The target is the SPbeta prophage-derived uncharacterized protein YolD from Bacillus subtilis.

Target sequence: MLRDRGTIKWTSMMLPEHLTQLKQDLIDVSKIEKPSLDDQQIEEMDILVSEALEFNKELQFKLFHNGFVENVTGRVHYINFEQQKLHVKDQNDNTVYINMNNIIGVTYND

Starting nanobody, numbered sequentially along the chain: EVQLLESGGGEVQPGGSLRLSCAASGFTFSRSYMSWYRQAPGKQREWVSVIDAGGNTQYAESVKGRFTISRDNAKNTLYLQMSSLRAEDTAVYYCAKPIAVGGADRNYWGQGTLVTVKP

Predicted structure:
């Protein structure tokens, strides 16, 4: 009965395809739109990044990525203005690359 | 208020040299990154060079060895010495105070100075 009769095969092919589409729809409705940042918020966060770089302080970054918010904690050791990325060493001494456009929040980790 | 005023643009023959200047005010110049960008007709604005507070520099590959960024903190002035100029260097050159959040669209920009390399 689990054999590959046309009805069973047809049902199996349709069922995985329908589940895949339903899963994608659920992901899409869970996404949020990118938060809007005004010029004052941008300026305040830039000051924090500049201070943390000068004094080697740890920051918490709130990042908007692909409809979701992520947090990264670390110290900025290099700013690549050509690629518009911050190079951040996390708490495990791994390098994380942060796109400047993805930053929606910055706070000190202390 | 941050203000950036570029000068020194003009027309030059291929292989020639120009020195651009940018007078800065409204922020602590000596503690800031400073950068040059350029925009050729019909193209997106592109990064050219950056200098940090300690004088360390980075250059786009297309200008490395031909352009020199420098700063005079006593005069709050940023410079770009351009040499061995080519037709592809024709662009409006912008002085910028870069912003590390939100990308280059959030930079403070000058009004730009035109550099034309004649054929």
């Amino acid at each position: 009965m689990l054999r590959d009769r046309g009805t069973i095969k047809w049902t199996s092919m349709m069922l995985p395809e329908h589940l895949t589409q339903l899963k994608q729809d659920l992901i899409d409705v869970s996404k949020i739109e990118k938060p809007s940042l005004d010029d004052q918020q941008i300026e305040e966060m830039d000051i924090l990044v500049s201070e943390a770089l000068e004094f080697n302080k740890e920051l918490q970054f709130k990042l908007f990525h692909n409809g979701f918010v992520e947090n990264v904690t670390g110290r900025v050791h290099y700013i690549n203005f050509e690629q518009q990325k911050l190079h951040v060493k996390d708490q495990n001494d791994n390098t994380v690359y942060i796109n400047m456009n993805n930053i929606i929040g910055v706070t000190y980790n202390d | 208020e941050v203000q950036l005023l570029e000068s020194g643009g003009g027309e030059v023959q291929p292989g020639g040299s120009l020195r651009l200047s940018c007078a800065a005010s409204g922020f602590t110049f000596s503690r800031s990154y400073m950068s040059w960008y350029r925009q050729a007709p019909g193209k997106q604005r592109e990064w050219v060079s950056v200098i940090d507070a300690g004088g360390n520099t980075q250059y786009a590959e297309s200008v490395k060895g031909r352009f020199t960024i420098s700063r005079d903190n006593a005069k709050n002035t940023l410079y770009l010495q351009m040499s061995s100029l080519r037709a592809e260097d024709t662009a409006v050159y912008y002085c910028a105070k870069p912003i590390a959040v939100g990308g280059a669209d959030r930079n403070y920009w000058g009004q730009g100075t035109l550099v034309t390399v004649k054929p």

All structures and outcomes here come from a prediction model rather than measurement, and real binding may differ.

Q: What happens when the nanobody's CDR3 takes the mutations A100E and G103Y?

A: The pair is predicted to impair binding severely. Originally, the A100 backbone hydrogen-bonds to target D46, and G103 grazes target Q84, M100 and N101. The variant cannot be placed reliably on YolD. A carboxylate near D46 or a bulky ring replacing glycine could be responsible.

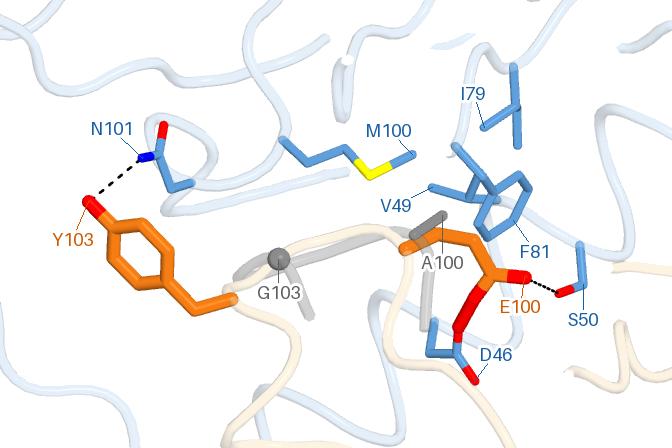
A100E and G103Y near target D46, M100 and N101, with old side chains gray, new ones orange and target residues blue. Only one of the repeated predictions is pictured each time, with dashes for its possible hydrogen bonds; the discussion ignores those that don't recur across predictions.

Q: How do R31K and Y33M in CDR1 compare with the starting baseline?

A: They are expected to hurt. Binder R31 forms a salt bridge with target E54, whereas lysine finds no lasting partner. M33 keeps the tyrosine's contacts with target I79 and F81 but loses L53. Either loss could matter.

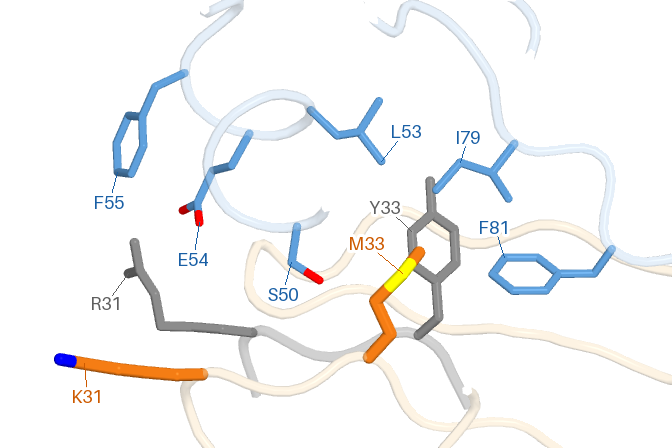
R31K and Y33M near target L53, E54, I79 and F81.

Q: What do G102N and R106F do in CDR3?

A: This variant is predicted to be strongly deleterious. N102 keeps the backbone hydrogen bond to target M100 and adds contact with I42. Binder R106, however, hydrogen-bonds to the target's L37 backbone, pairs with D39 and lies against I42, and phenylalanine preserves none of this. That loss is a plausible cause, though G102N may contribute.

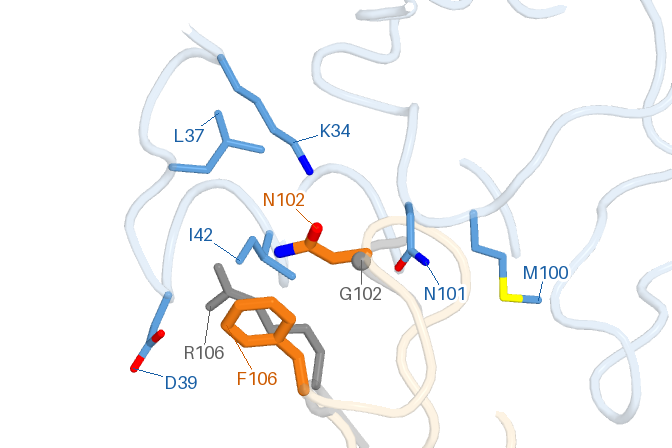
G102N and R106F near target L37, D39, I42 and M100.

Q: How does V50I in CDR2 fare alongside G103N?

A: The combination is predicted to be neutral and is not kept. Isoleucine rests on target F81 as valine does, and N103 only brushes target Q84 and N101.

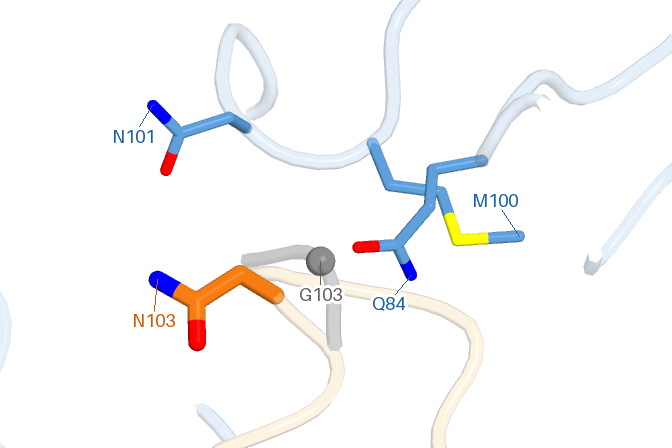
G103N beside target Q84, M100 and N101.

Q: What is the effect of I99T in CDR3?

A: It is expected neither to help nor to hurt, so the baseline stands. Threonine sits against target D46 like isoleucine, without its hydroxyl forming a hydrogen bond there.

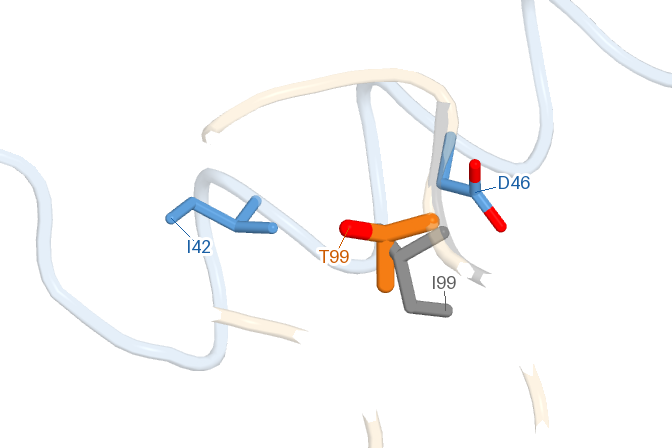
I99T beside target I42 and D46.

Q: What about R106L alone?

A: It is predicted to impair binding. Leucine still touches target I42 but cannot supply the hydrogen bond to L37 or the salt bridge to D39, and binder V101 loses its contact with I42. Hydrophobic contact alone appears insufficient at position 106.

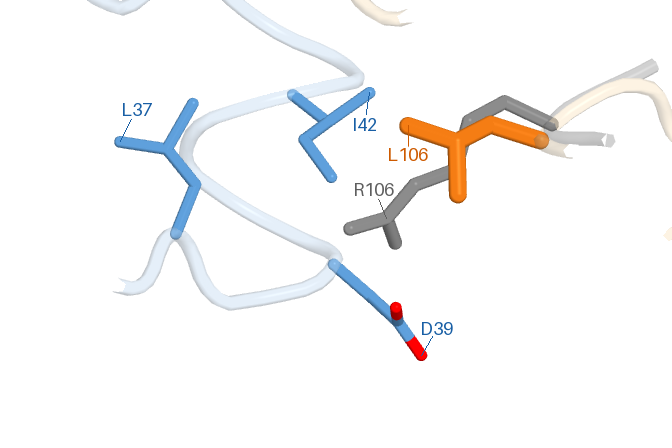
R106L beside target L37, D39 and I42.

Q: How does the design respond to Y33L in CDR1 with P98Y in CDR3?

A: These mutations are expected to hurt greatly. Both original residues lean on target F81, with Y33 also covering L53 and I79. The variant has no dependable modelled complex, so disrupted packing around F81 is only a possible explanation.

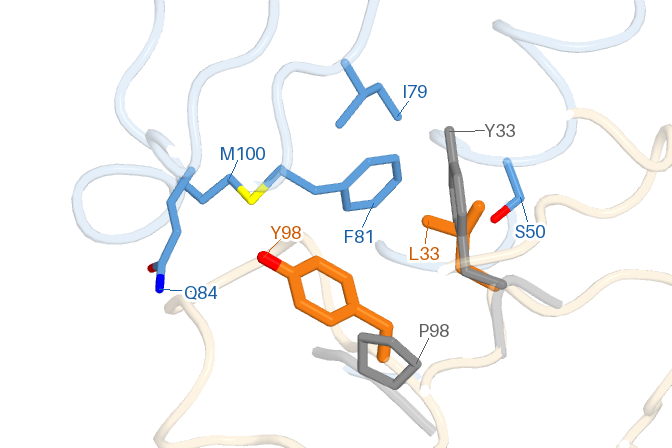
Y33L and P98Y near target I79 and F81, with the old binder laid onto the new pose.

Q: What comes of V101I and A104L in CDR3?

A: They are predicted to improve binding, and this variant becomes the baseline. I101 retains valine's hydrophobic partners, target I42, M45 and I103, and also reaches D46. L104 lies against target Q84, where alanine offers a backbone hydrogen bond. Fuller packing may explain the gain, but neither mutation is tested alone.

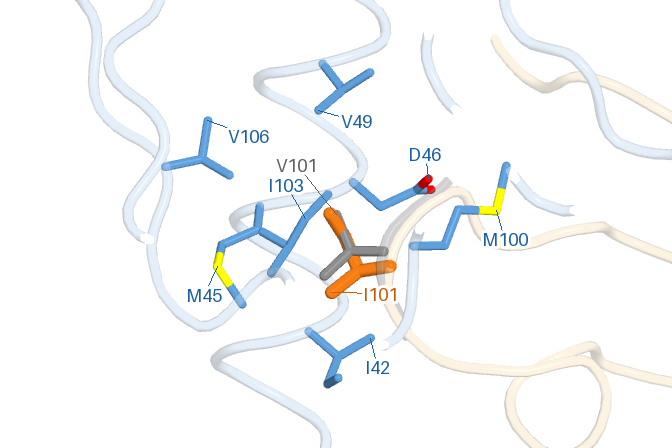
V101I among target I42, M45, D46 and I103.

Q: What do A53P in CDR2 and P98A in CDR3 do to this baseline?

A: The pair is predicted to be slightly beneficial and is carried forward. Binder position 53 has no stable target contact before or after, and A98 meets target F81 as proline does. The contacts do not explain the gain.

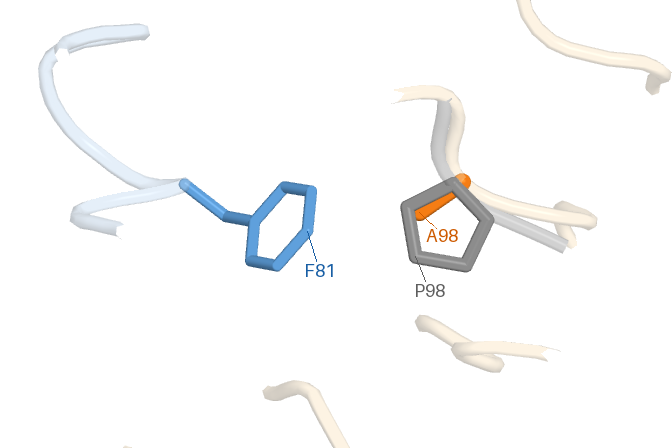
P98A beside target F81.

Q: What happens when I99K puts a positive charge in CDR3?

A: The mutation is expected to hurt. Lysine stays against target D46 and forms a salt bridge with target E43, as does binder K97. These contacts look favorable and leave the result unexplained, a reminder that extra salt bridges need not improve a design.

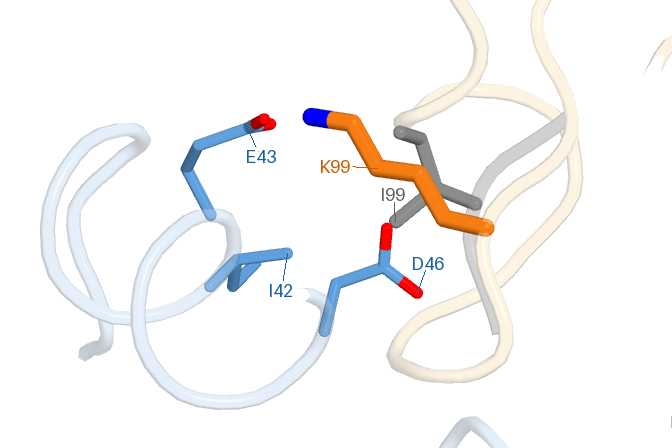
I99K near target I42, E43 and D46.

Q: How does I99T fare on the current baseline?

A: Here it is predicted to improve binding, and it is kept. Threonine now hydrogen-bonds to target D46, giving that carboxylate a polar partner. Binder R31 gains a salt bridge with target E43 and contact with I47, while binder Q58 and A98 lose target Y78 and F81, respectively. Since I99T is neutral on the starting design, its effect appears to depend on the intervening mutations.

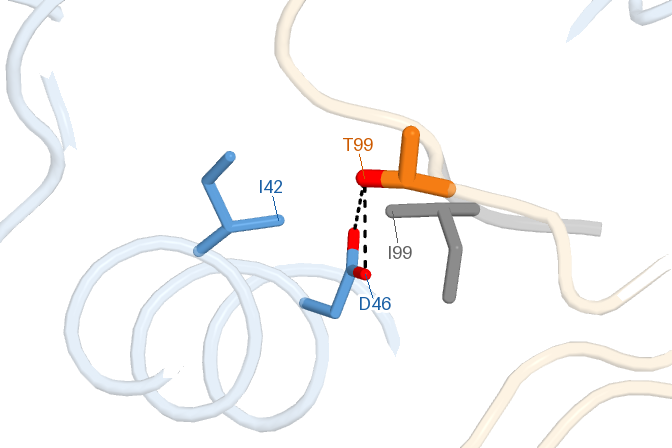
I99T with target I42 and D46.

Q: What results from N56R in CDR2 together with I101Y?

A: The variant is predicted to be strongly deleterious. R56 gains contact with target L53 and E54, including a hydrogen bond to the L53 backbone, and Y101 adds target L37 to isoleucine's partners. The added contacts do not account for the drop. Tyrosine may be too bulky for this hydrophobic site, but N56R could also be responsible.

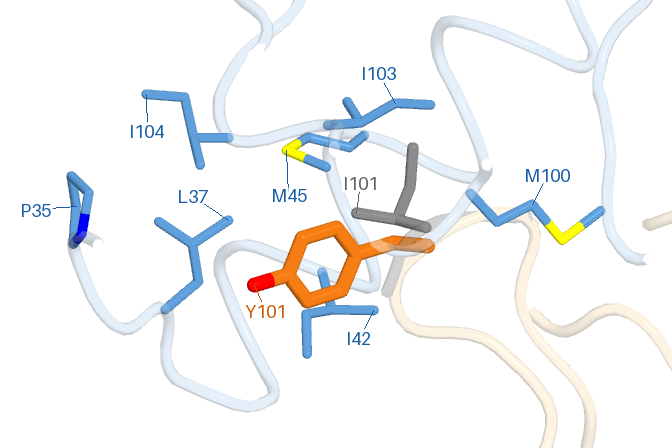
I101Y among target L37, I42, M45 and I103.

Q: What does T28N do in CDR1?

A: It is predicted to be neutral and is left out. Asparagine hydrogen-bonds to target E43, which threonine scarcely reaches. A bond at the edge of the interface may offer little over bonding to water.

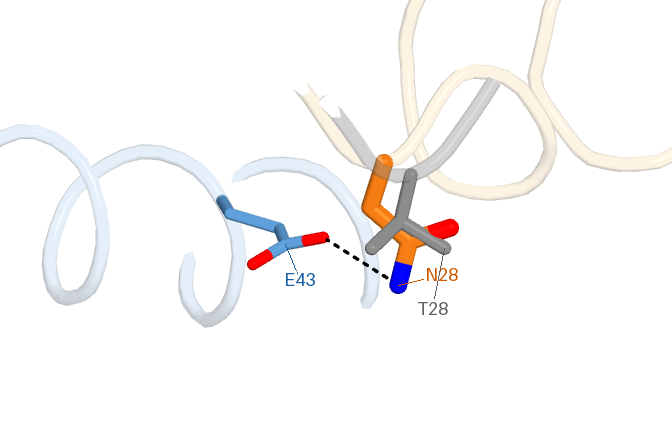
T28N beside target E43.

Q: How does G103Q affect the design?

A: Glutamine is predicted to impair binding. It presses against target Q84 and N101 and hydrogen-bonds to N99, where glycine makes only glancing contact. Elsewhere, binder R31 loses its salt bridge with target E43, although binder K97 gains one. The longer side chain may shift how the nanobody sits.

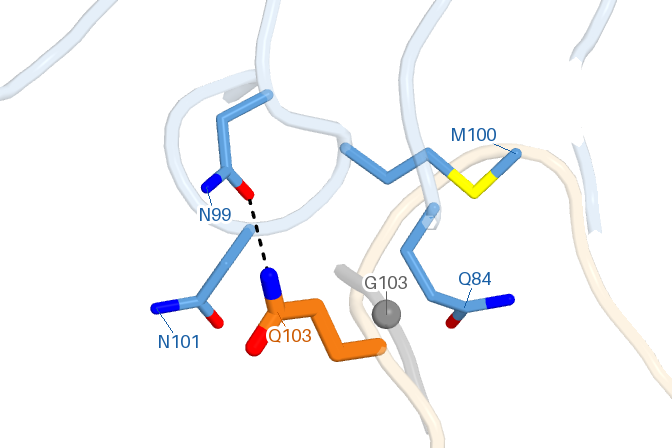
G103Q near target Q84, N99 and N101.

Q: What about V50M in CDR2?

A: This is expected to make little difference, and valine stays. Methionine also rests on target F81, as isoleucine does in an earlier variant, suggesting that several hydrophobic side chains suit this aromatic ring.

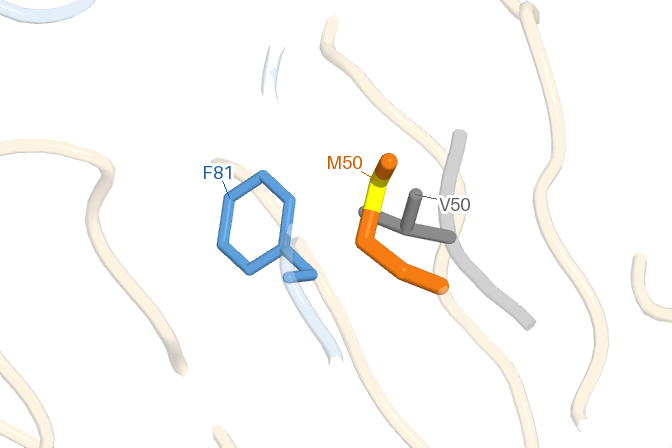
V50M beside target F81.

Q: What happens with R106Y?

A: It is predicted to be neutral, and the baseline keeps arginine. Tyrosine gives up the salt bridge with target D39 but preserves the hydrogen bond to the L37 backbone and lies against L37 and I42. Leucine and phenylalanine cannot donate that side-chain bond, so it may matter more than the charge, although those variants use an earlier baseline.

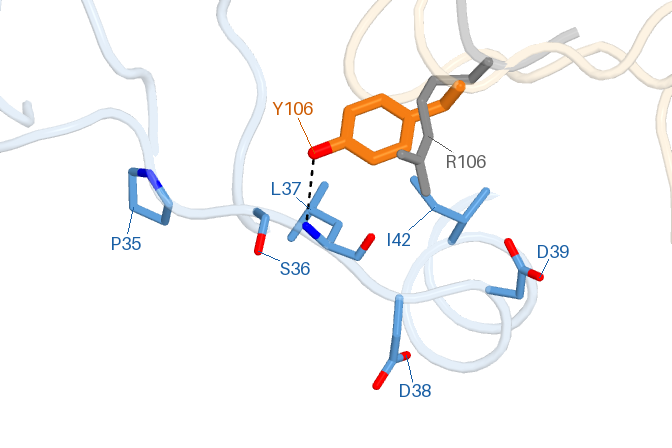
R106Y near target L37, D39 and I42.

Q: How do T99G and I101V fare together?

A: They are predicted to impair binding sharply. Glycine loses threonine's hydrogen bond to target D46, and binder R31 loses target E43. V101 still contacts target I42, M45 and I103, and its backbone bonds to D46. The missing threonine, or added loop flexibility, seems the likelier cause.

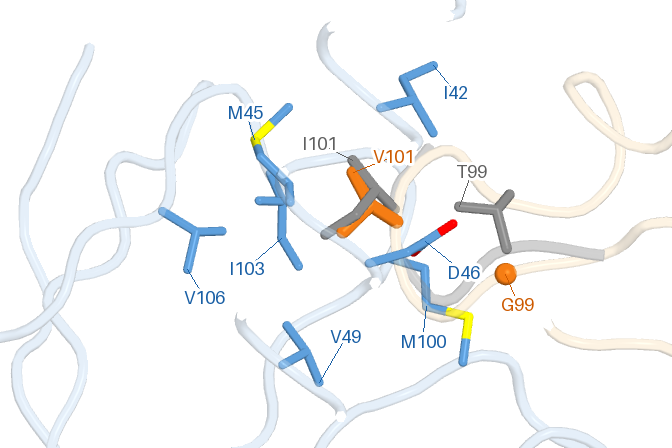
T99G and I101V near target I42, M45, D46 and I103.

Q: What if I101V is paired with P53G instead?

A: This variant is predicted to be neutral and is not adopted. In the baseline, P53 now touches target I47 and S50, contacts that glycine loses. V101 keeps isoleucine's partners, and binder R31 trades target E43 for E51. Valine thus seems tolerated, which points toward T99G as the main problem in the preceding variant.

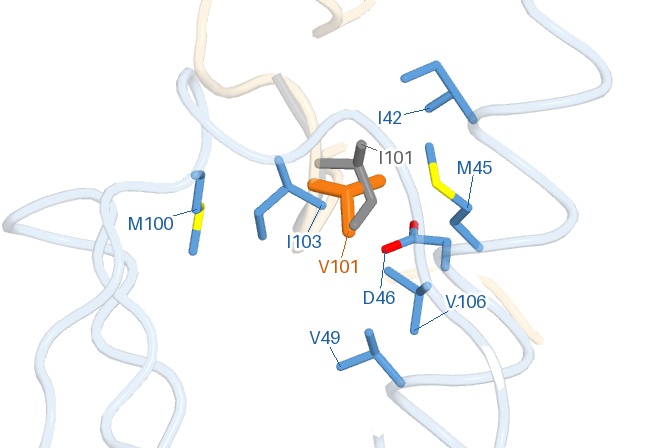
I101V among target I42, M45 and I103.

The best design overall carries A53P, P98A, I99T, V101I and A104L. Together they are predicted to improve binding greatly over the start, with a confidently modelled interface.

Final sequence: EVQLLESGGGEVQPGGSLRLSCAASGFTFSRSYMSWYRQAPGKQREWVSVIDPGGNTQYAESVKGRFTISRDNAKNTLYLQMSSLRAEDTAVYYCAKATAIGGLDRNYWGQGTLVTVKP

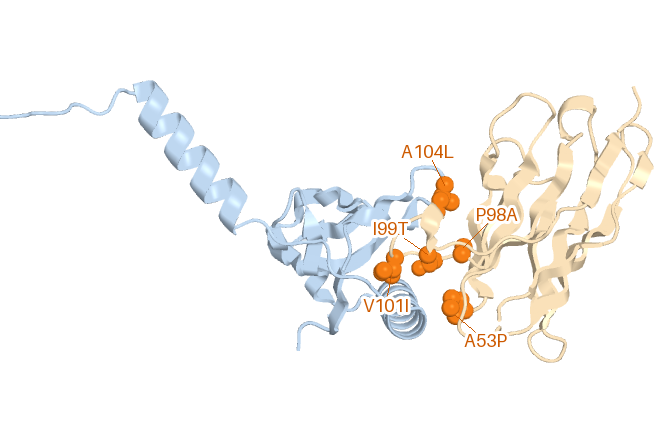
The final complex, with YolD pale blue, the nanobody pale orange and side chains that differ from the start as orange spheres.

The predictions favor a binder whose CDR3 combines hydrogen bonds with compact hydrophobic packing. Binder T99 and the A100 backbone bond to target D46, while isoleucine or valine at 101 fits against target I42, M45 and I103. The binder's G102 backbone pairs with target M100, and L104 meets target Q84. Position 106 does best with a long hydrogen-bond donor, arginine or tyrosine, that reaches the target's L37 backbone. Outside CDR3, binder Y33, W47 and a hydrophobic residue at 50 surround target F81, and R31 finds a target glutamate.

The predictions disfavor lysine at binder position 99, glutamine at 103 and a purely hydrophobic residue at 106. Glycine at 99, glutamate at 100, tyrosine at 98, 101 or 103, and replacing Y33 also look risky, though that evidence comes only from paired mutations.